# Side-chain swaps on a nanobody against a Rokubacteria protein

The surface this nanobody covers is made of loops rich in nonpolar residues, a little strand, and a polar stretch of helix, with arginines at one edge. It belongs to an aminoglycoside phosphotransferase domain-containing protein from Candidatus Rokubacteria bacterium, and the sequence may represent just one domain.

Target: MPGFSESVTLGEFIRRAKELGVQLRHSPSLAEGPKGLLRFYYLTRGDDRPFVVLPDLRDDRRLEPATILNWCETLDLPKEDFGL

Starting nanobody: EVQLVESGGGLVQTGGSLRLSCTASGSISIFNYMGWYRQVPGTQYELVAGINYAGAKLYEDSVKGRFTISRDNAKNTLYLQMNSLKPEDTGMYYCAGVFLTRPLLSWGQGTQVTVSS

Backbone model:
Amino acid sequence: MPGFSESVTLGEFIRRAKELGVQLRHSPSLAEGPKGLLRFYYLTRGDDRPFVVLPDLRDDRRLEPATILNWCETLDLPKEDFGL
Amino acid sequence: EVQLVESGGGLVQTGGSLRLSCTASGSISIFNYMGWYRQVPGTQYELVAGINYAGAKLYEDSVKGRFTISRDNAKNTLYLQMNSLKPEDTGMYYCAGVFLTRPLLSWGQGTQVTVSS
Repeated sequence: MPGFSESVTLGEFIRRAKELGVQLRHSPSLAEGPKGLLRFYYLTRGDDRPFVVLPDLRDDRRLEPATILNWCETLDLPKEDFGL
Repeated sequence: EVQLVESGGGLVQTGGSLRLSCTASGSISIFNYMGWYRQVPGTQYELVAGINYAGAKLYEDSVKGRFTISRDNAKNTLYLQMNSLKPEDTGMYYCAGVFLTRPLLSWGQGTQVTVSS
């Protein structure tokens, strides 16, 4: 959010996205690596729809404006609701 | 199936630099997201840095300003430039990719980074 001195947090993004119909999901249990399962979380509007991989679930993680814009475009969210 | 192979790890002194590479057996354009994760044995994996298909980057707070993630689609390679290394950066580093159209993960075998004091 250029010009506003602070960015939306990950927790705020997820909460508002869910209010607008986006779902928070986790990787299937079948995702495997050499040392066990590496789970990831993602946001999507549903099966076979575009999705956004989350870095973690830290509520207080600040998001860069470019990331927020990209995620809104990917998830078909109104960027104005996310401080852009 | 796309395989990811990490390289570039090693032993380095505090303040030194390393560049990790993650080479895919196919095009990295098939990934929605690629990232570097690290683990000290017996601990959970920690995100280090990630980059998505459109170039949006994310960093763990402890590496911001010191590490740079990048990719070279022509070489099917993801990079992690690690500068100003600290003993706390020691761990096994893994490259992971989430496919563009499916929420499925591919990840490599890892490369060891050891930072001596």

All structures here are computed models, and every binding outcome is a prediction drawn from them, not a measurement. Numbering runs sequentially along each chain and follows no antibody scheme.

At the start, the binder's CDR1 and CDR3 loops lie against target Phe40, Tyr42, Phe51 and Val53, while CDR2 reaches Pro55 and the helix bearing Thr67, Asn70 and Thr74. The framework meets the target loop from Glu32 to Leu38, as well as Arg58 and Arg61. Each step changes the binder and is compared with the parent, the best design so far.

## Step 1

Problem: What do p.Ala56Leu in CDR2 and p.Leu104Ser in CDR3 do together?

Solution: Predicted affinity increases, and this design becomes the parent. Binder Ala56 rests on target Thr67, whereas the longer leucine lies against Ala66 and Asn70. Binder Leu104 only grazes target Pro28 and Phe40, and serine still grazes Phe40. Better coverage of the helix is a plausible cause, but the swaps arrive together, so neither can take the credit.

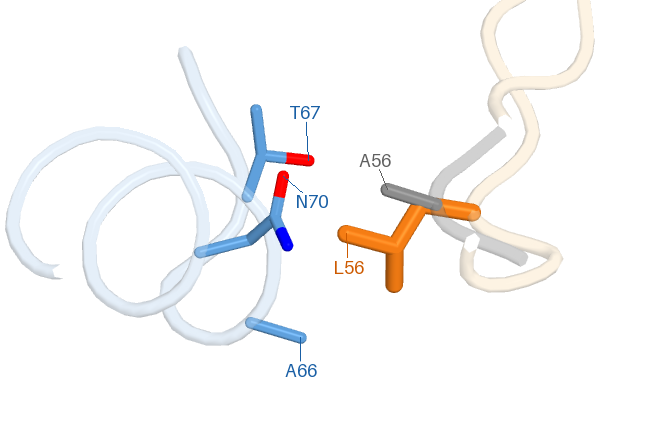
The p.Ala56Leu swap beside target Ala66, Thr67 and Asn70, with the old side chain gray, the new one orange and target residues blue. Each close-up shows one of several predicted models, with close polar atoms joined by dashes; the discussion ignores those that don't recur across predictions.

## Step 2

Problem: How does the design respond to p.Leu56Glu?

Solution: The swap is predicted to be harmful, so leucine stays. Glutamate trades the packing on target Ala66 and Asn70 for packing and hydrogen bonding with Thr67, backbone included. Binder Tyr45 gains contact with target Lys35, but binder Tyr53 loses its hydrogen bond to Asn70. The new bonds may not repay the cost of drawing a charge out of water.

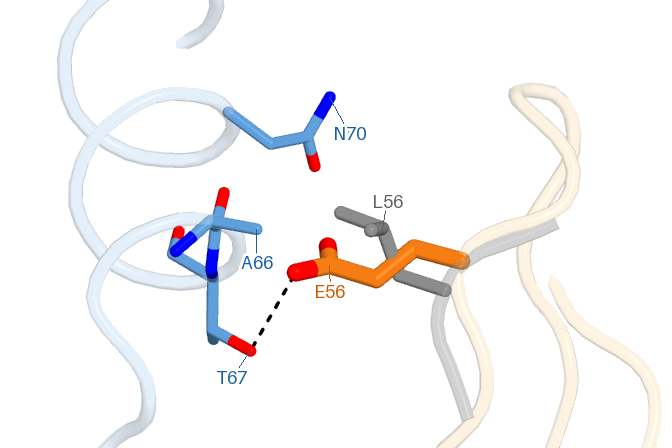
The p.Leu56Glu swap with target Ala66, Thr67 and Asn70.

## Step 3

Problem: What follows from p.Ser104Ile?

Solution: It is predicted to be harmless but no help, and the parent stands. Small polar serine and branched nonpolar isoleucine both merely brush target Phe40, which suggests that little depends on this side chain.

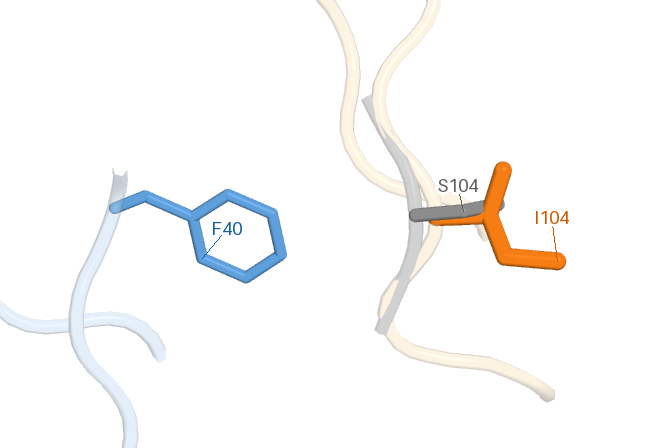
The p.Ser104Ile swap with target Phe40.

## Step 4

Problem: What is the effect of p.Leu58Asp in CDR2?

Solution: Predicted affinity increases greatly, making this the new parent. Aspartate sits against target Pro55 just as leucine does, and binder Glu60 actually loses its salt bridges to target Arg58 and Arg61. These contacts do not explain the gain. A negative charge may suit the neighborhood of target Arg61, although Asp58 forms no steady salt bridge in this model.

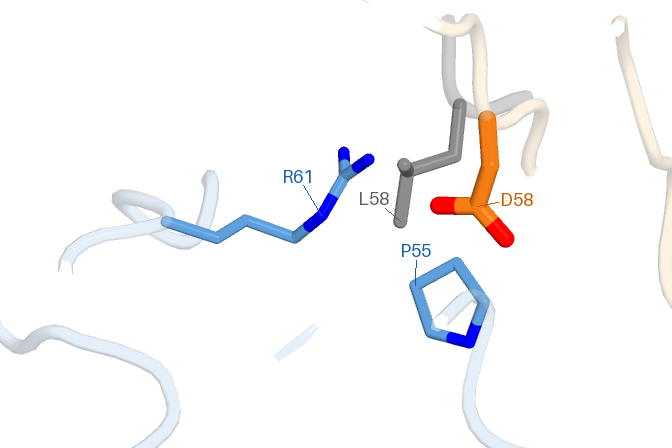
The p.Leu58Asp swap with target Pro55 and Arg61.

## Step 5

Problem: How do p.Tyr53Arg in CDR2 and p.Leu105Gln in CDR3 fare as a pair?

Solution: They are predicted to be harmful and are dropped. Binder Tyr53 hydrogen-bonds to target Asn70 and Thr74, while arginine finds no lasting partner. At binder position 105, glutamine keeps leucine's contact with target Phe40 but loses Leu38, a nonpolar neighbor ill suited to an amide. Either loss could account for the result.

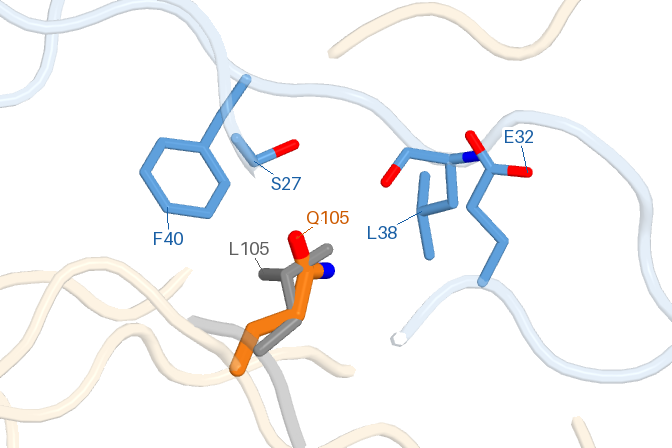
The p.Leu105Gln swap with target Ser27, Glu32, Leu38 and Phe40.

## Step 6

Problem: What happens with p.Tyr59His in CDR2?

Solution: Predicted affinity is essentially unchanged, so the parent remains. Both rings make only glancing contact with target Arg61, so there is probably little to gain or lose.

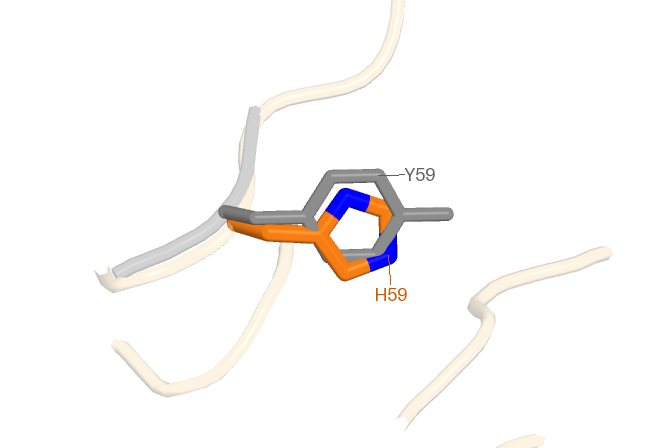
The p.Tyr59His swap, with no target residue near enough to draw.

## Step 7

Problem: What comes of combining p.Tyr33Arg in CDR1 with p.Leu56Gly?

Solution: Predicted affinity decreases sharply, and neither swap is kept. Arginine retains the contact with target Val53 and adds Pro55, but places a charge beside nonpolar residues. Glycine, lacking a side chain, gives up target Ala66 and Asn70 and scarcely reaches Thr67.

The change spreads: binder Asn52 and Tyr53 lose their hydrogen bonds to target Asn70, and binder Tyr45 leaves Leu37. Binder Asn32, Leu47 and Ala54 gain packing on target Val53, Asp56 and Asn70, respectively, which apparently does not compensate. The blame cannot be divided between the swaps.

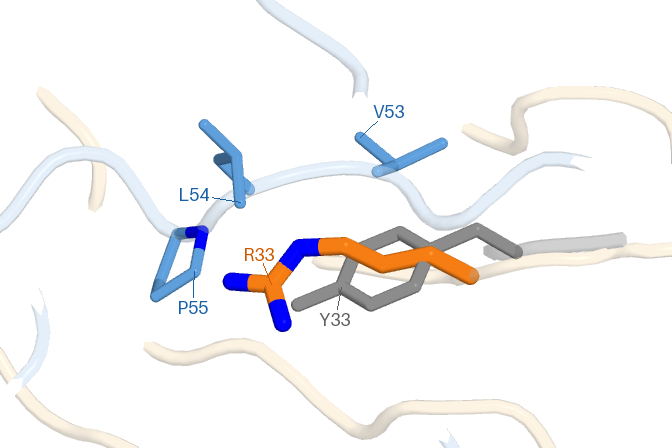
The p.Tyr33Arg swap with target Val53, Leu54 and Pro55.

## Step 8

Problem: What does p.Leu100Arg in CDR3 do?

Solution: The predicted effect is neutral, and the parent is retained. Leucine and arginine each just skim target Phe51. A charge is presumably tolerated because it can remain in water at the rim of the interface.

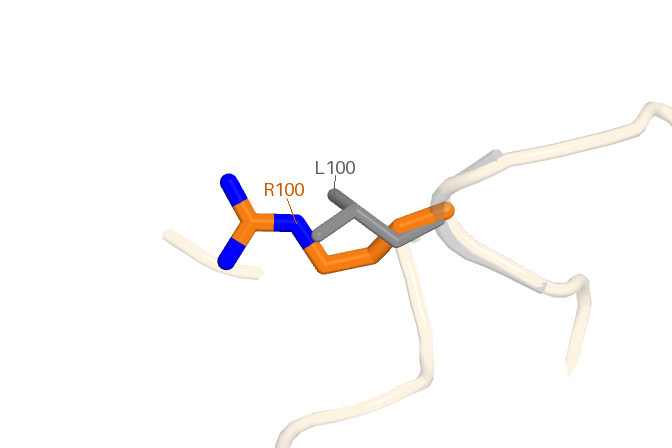
The p.Leu100Arg swap, with no target residue within drawing range.

## Step 9

Problem: How does p.Asn32Glu in CDR1 affect the design?

Solution: It is predicted to be harmful, so asparagine stays. Binder Asn32 nestles against target Phe51 and hydrogen-bonds to its backbone, whereas glutamate only brushes Phe51 and Val53. Binder Tyr53 also loses its bonds to target Asn70 and Thr74. Asparagine's amide can both donate and accept hydrogen bonds, while the longer, charged glutamate cannot donate, so length and chemistry may both matter.

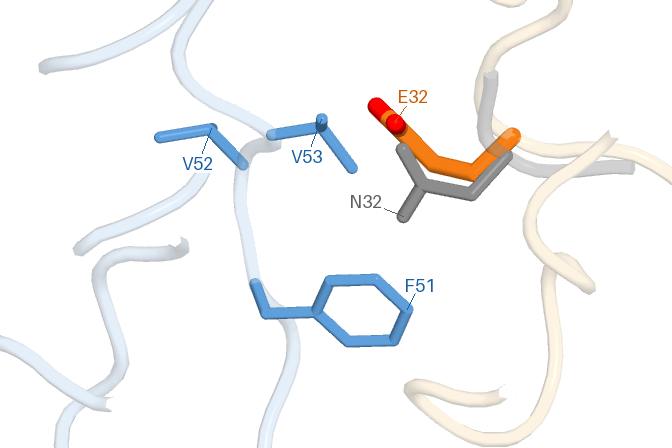
The p.Asn32Glu swap with target Phe51, Val52 and Val53.

## Step 10

Problem: What results from p.Asn32Ser together with p.Pro103Arg in CDR3?

Solution: Predicted affinity decreases, and the parent stays. Serine, perhaps too short, also loses the backbone bond to target Phe51, only grazing it and Val53. Binder Pro103 fits against target Phe40, Tyr42 and Phe51. Arginine loses Phe40, keeps the other rings, and hydrogen-bonds to target Thr44 and the backbone of Gly46 and Arg49. It also approaches the like charge of target Arg25. Either swap could be responsible.

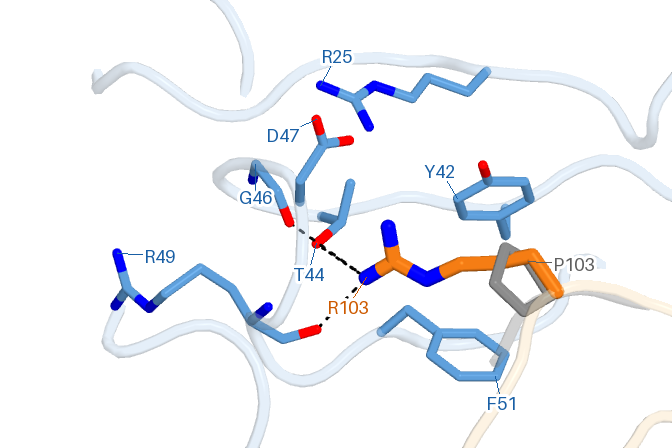
The p.Pro103Arg swap with target residues including Arg25, Tyr42, Thr44, Gly46, Arg49 and Phe51.

## Step 11

Problem: What is the outcome of p.Leu100Ile?

Solution: This swap is predicted to be harmless, without displacing the parent. Isoleucine, like leucine, hardly meets target Phe51. Elsewhere, binder Trp107 loses its packing on target Glu32, Gly33 and Pro34, while the backbone of binder Gly108 gains a hydrogen bond to target Lys35. Those shifts may offset each other.

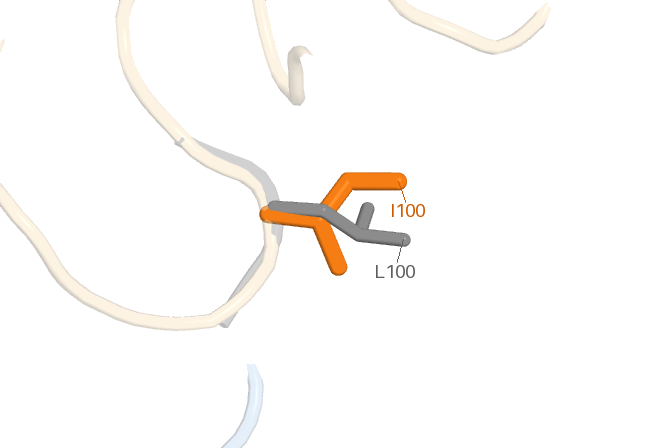
The p.Leu100Ile swap, with no target residue close enough to show.

## Step 12

Problem: How does the binder fare with p.Tyr59Gln and p.Pro103Trp?

Solution: The pair is predicted to be very harmful and is discarded. The model cannot place this binder reliably, so its new contacts are unknown. In the parent, Tyr59 only skims target Arg61, while Pro103 sits among target Phe40, Tyr42 and Phe51. Bulky tryptophan might crowd those rings or remove proline's restraint on the loop, but neither swap is tested alone.

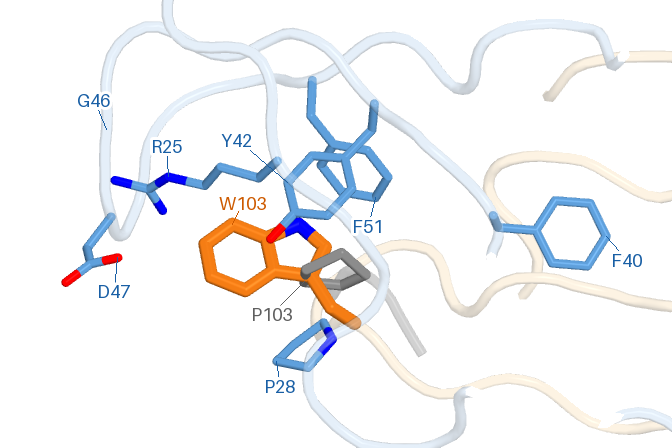
The p.Pro103Trp swap with target residues including Phe40, Tyr42 and Phe51.

## Step 13

Problem: What do p.Tyr33Val and the CDR3 swap p.Phe99Met do jointly?

Solution: A large decrease in affinity is predicted, leaving the parent in place. Valine still meets target Val53, and methionine, like phenylalanine, only grazes target Phe51. Binder Asp58 gains a salt bridge to target Arg61 but leaves Pro55, and binder Tyr45 leaves Leu37. The lost rings may help hold the binder's loops in shape, though the contacts do not show which swap matters.

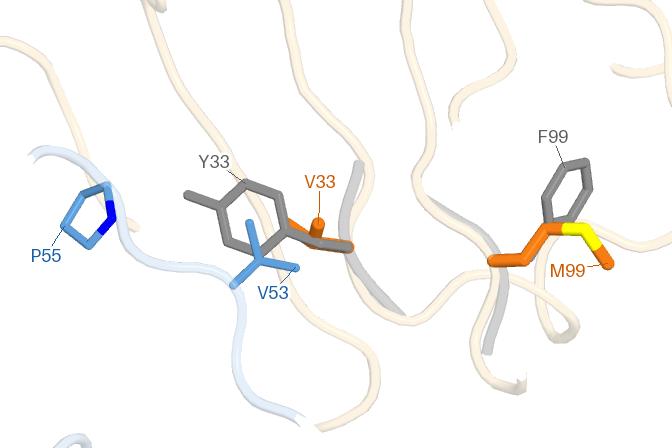
The p.Tyr33Val and p.Phe99Met swaps with target Val53 and Pro55.

## Step 14

Problem: What happens when p.Tyr53Phe accompanies p.Leu56Met?

Solution: Predicted affinity decreases steeply, so both swaps are dropped. Phenylalanine lacks tyrosine's hydroxyl, and the hydrogen bonds to target Asn70 and Thr74 fade to slight contact. Methionine keeps leucine's packing on target Ala66 but not on Asn70. Both swaps loosen contact with the helix, and either may contribute.

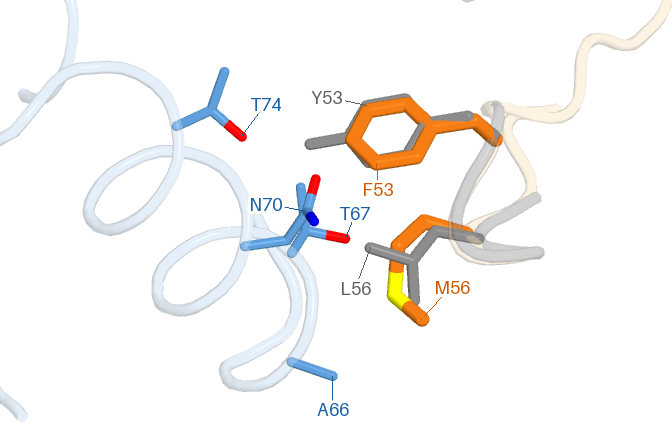
The p.Tyr53Phe and p.Leu56Met swaps with target Ala66, Thr67, Asn70 and Thr74.

## Step 15

Problem: What is the effect of p.Tyr33Phe?

Solution: It is predicted to be harmful, and tyrosine stays. The ring still lies on target Val53, and binder Asp58 even gains a salt bridge to target Arg61. Only a hydroxyl is removed, so that group seems to matter, but the contacts do not reveal why.

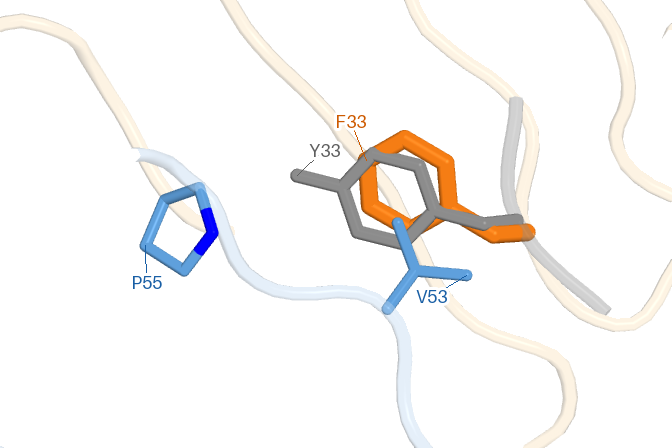
The p.Tyr33Phe swap with target Val53 and Pro55.

## Step 16

Problem: How does the design respond to p.Tyr59Phe?

Solution: Predicted affinity holds about level, and the parent is kept. A faint contact with target Arg61 becomes a hydrogen bond from the binder's backbone, which needs no particular side chain. As with histidine, the choice of ring seems unimportant.

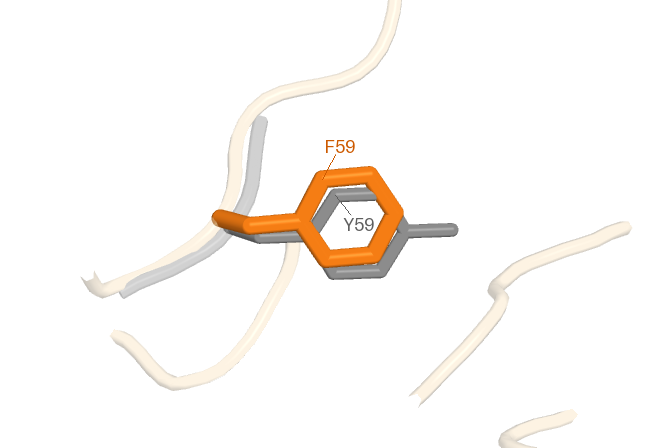
The p.Tyr59Phe swap, with no target residue near enough to appear.

## Step 17

Problem: What follows from p.Asp58Thr?

Solution: The swap is predicted to be harmful, so aspartate stays. Threonine also packs against target Pro55, so that contact does not distinguish them. Uncharged leucine and threonine both fall short of aspartate, suggesting that its charge is helpful near target Arg61.

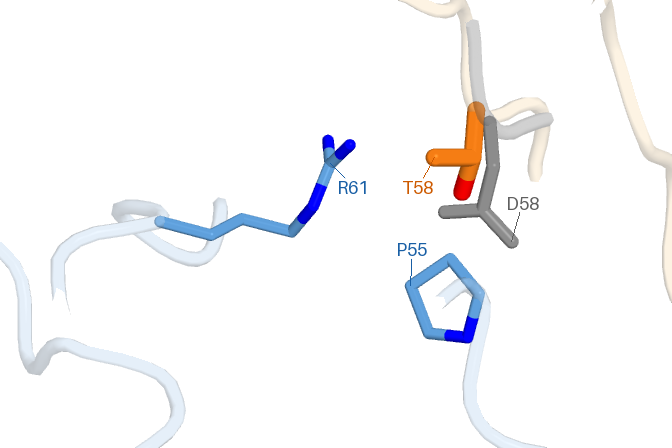
The p.Asp58Thr swap with target Pro55 and Arg61.

## The resulting design

The best design is the one from step 4, carrying p.Ala56Leu, p.Leu58Asp and p.Leu104Ser. Its predicted affinity is far higher than that of the start, and its interface is modelled with confidence.

Final nanobody: EVQLVESGGGLVQTGGSLRLSCTASGSISIFNYMGWYRQVPGTQYELVAGINYAGLKDYEDSVKGRFTISRDNAKNTLYLQMNSLKPEDTGMYYCAGVFLTRPSLSWGQGTQVTVSS

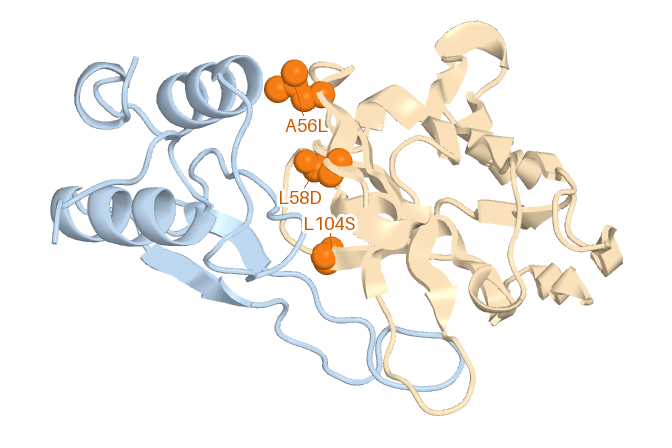
The whole final complex, with the target pale blue, the binder pale orange and side chains that differ from the start as orange spheres.

## What this target wants

Along the target helix, the predictions favor nonpolar leucine at binder position 56, against Ala66 and Asn70, with binder Asn52 and Tyr53 supplying hydrogen bonds to Asn70 and, from the tyrosine, Thr74. Beside target Pro55 and Arg61, they favor aspartate at binder position 58, the clearest gain from a single swap.

On the nonpolar patch, they favor binder Asn32 for its bond to the target Phe51 backbone, and binder Tyr33, hydroxyl included, over Val53. Compact Pro103 and nonpolar Leu105 of the binder cover the target's aromatic rings and Leu38, though they and Tyr53 change only in paired swaps. Binder Val98, Trp107 and other framework residues also contribute contacts but go untested. Binder positions 59, 100 and 104 tolerate every single swap tried.

The predictions argue against glutamate at binder positions 32 and 56, removing the Tyr33 hydroxyl, and leucine or threonine at 58. They also discourage trading a snug existing fit for extra polar contacts, since several designs gain hydrogen bonds or salt bridges while their predicted affinity decreases.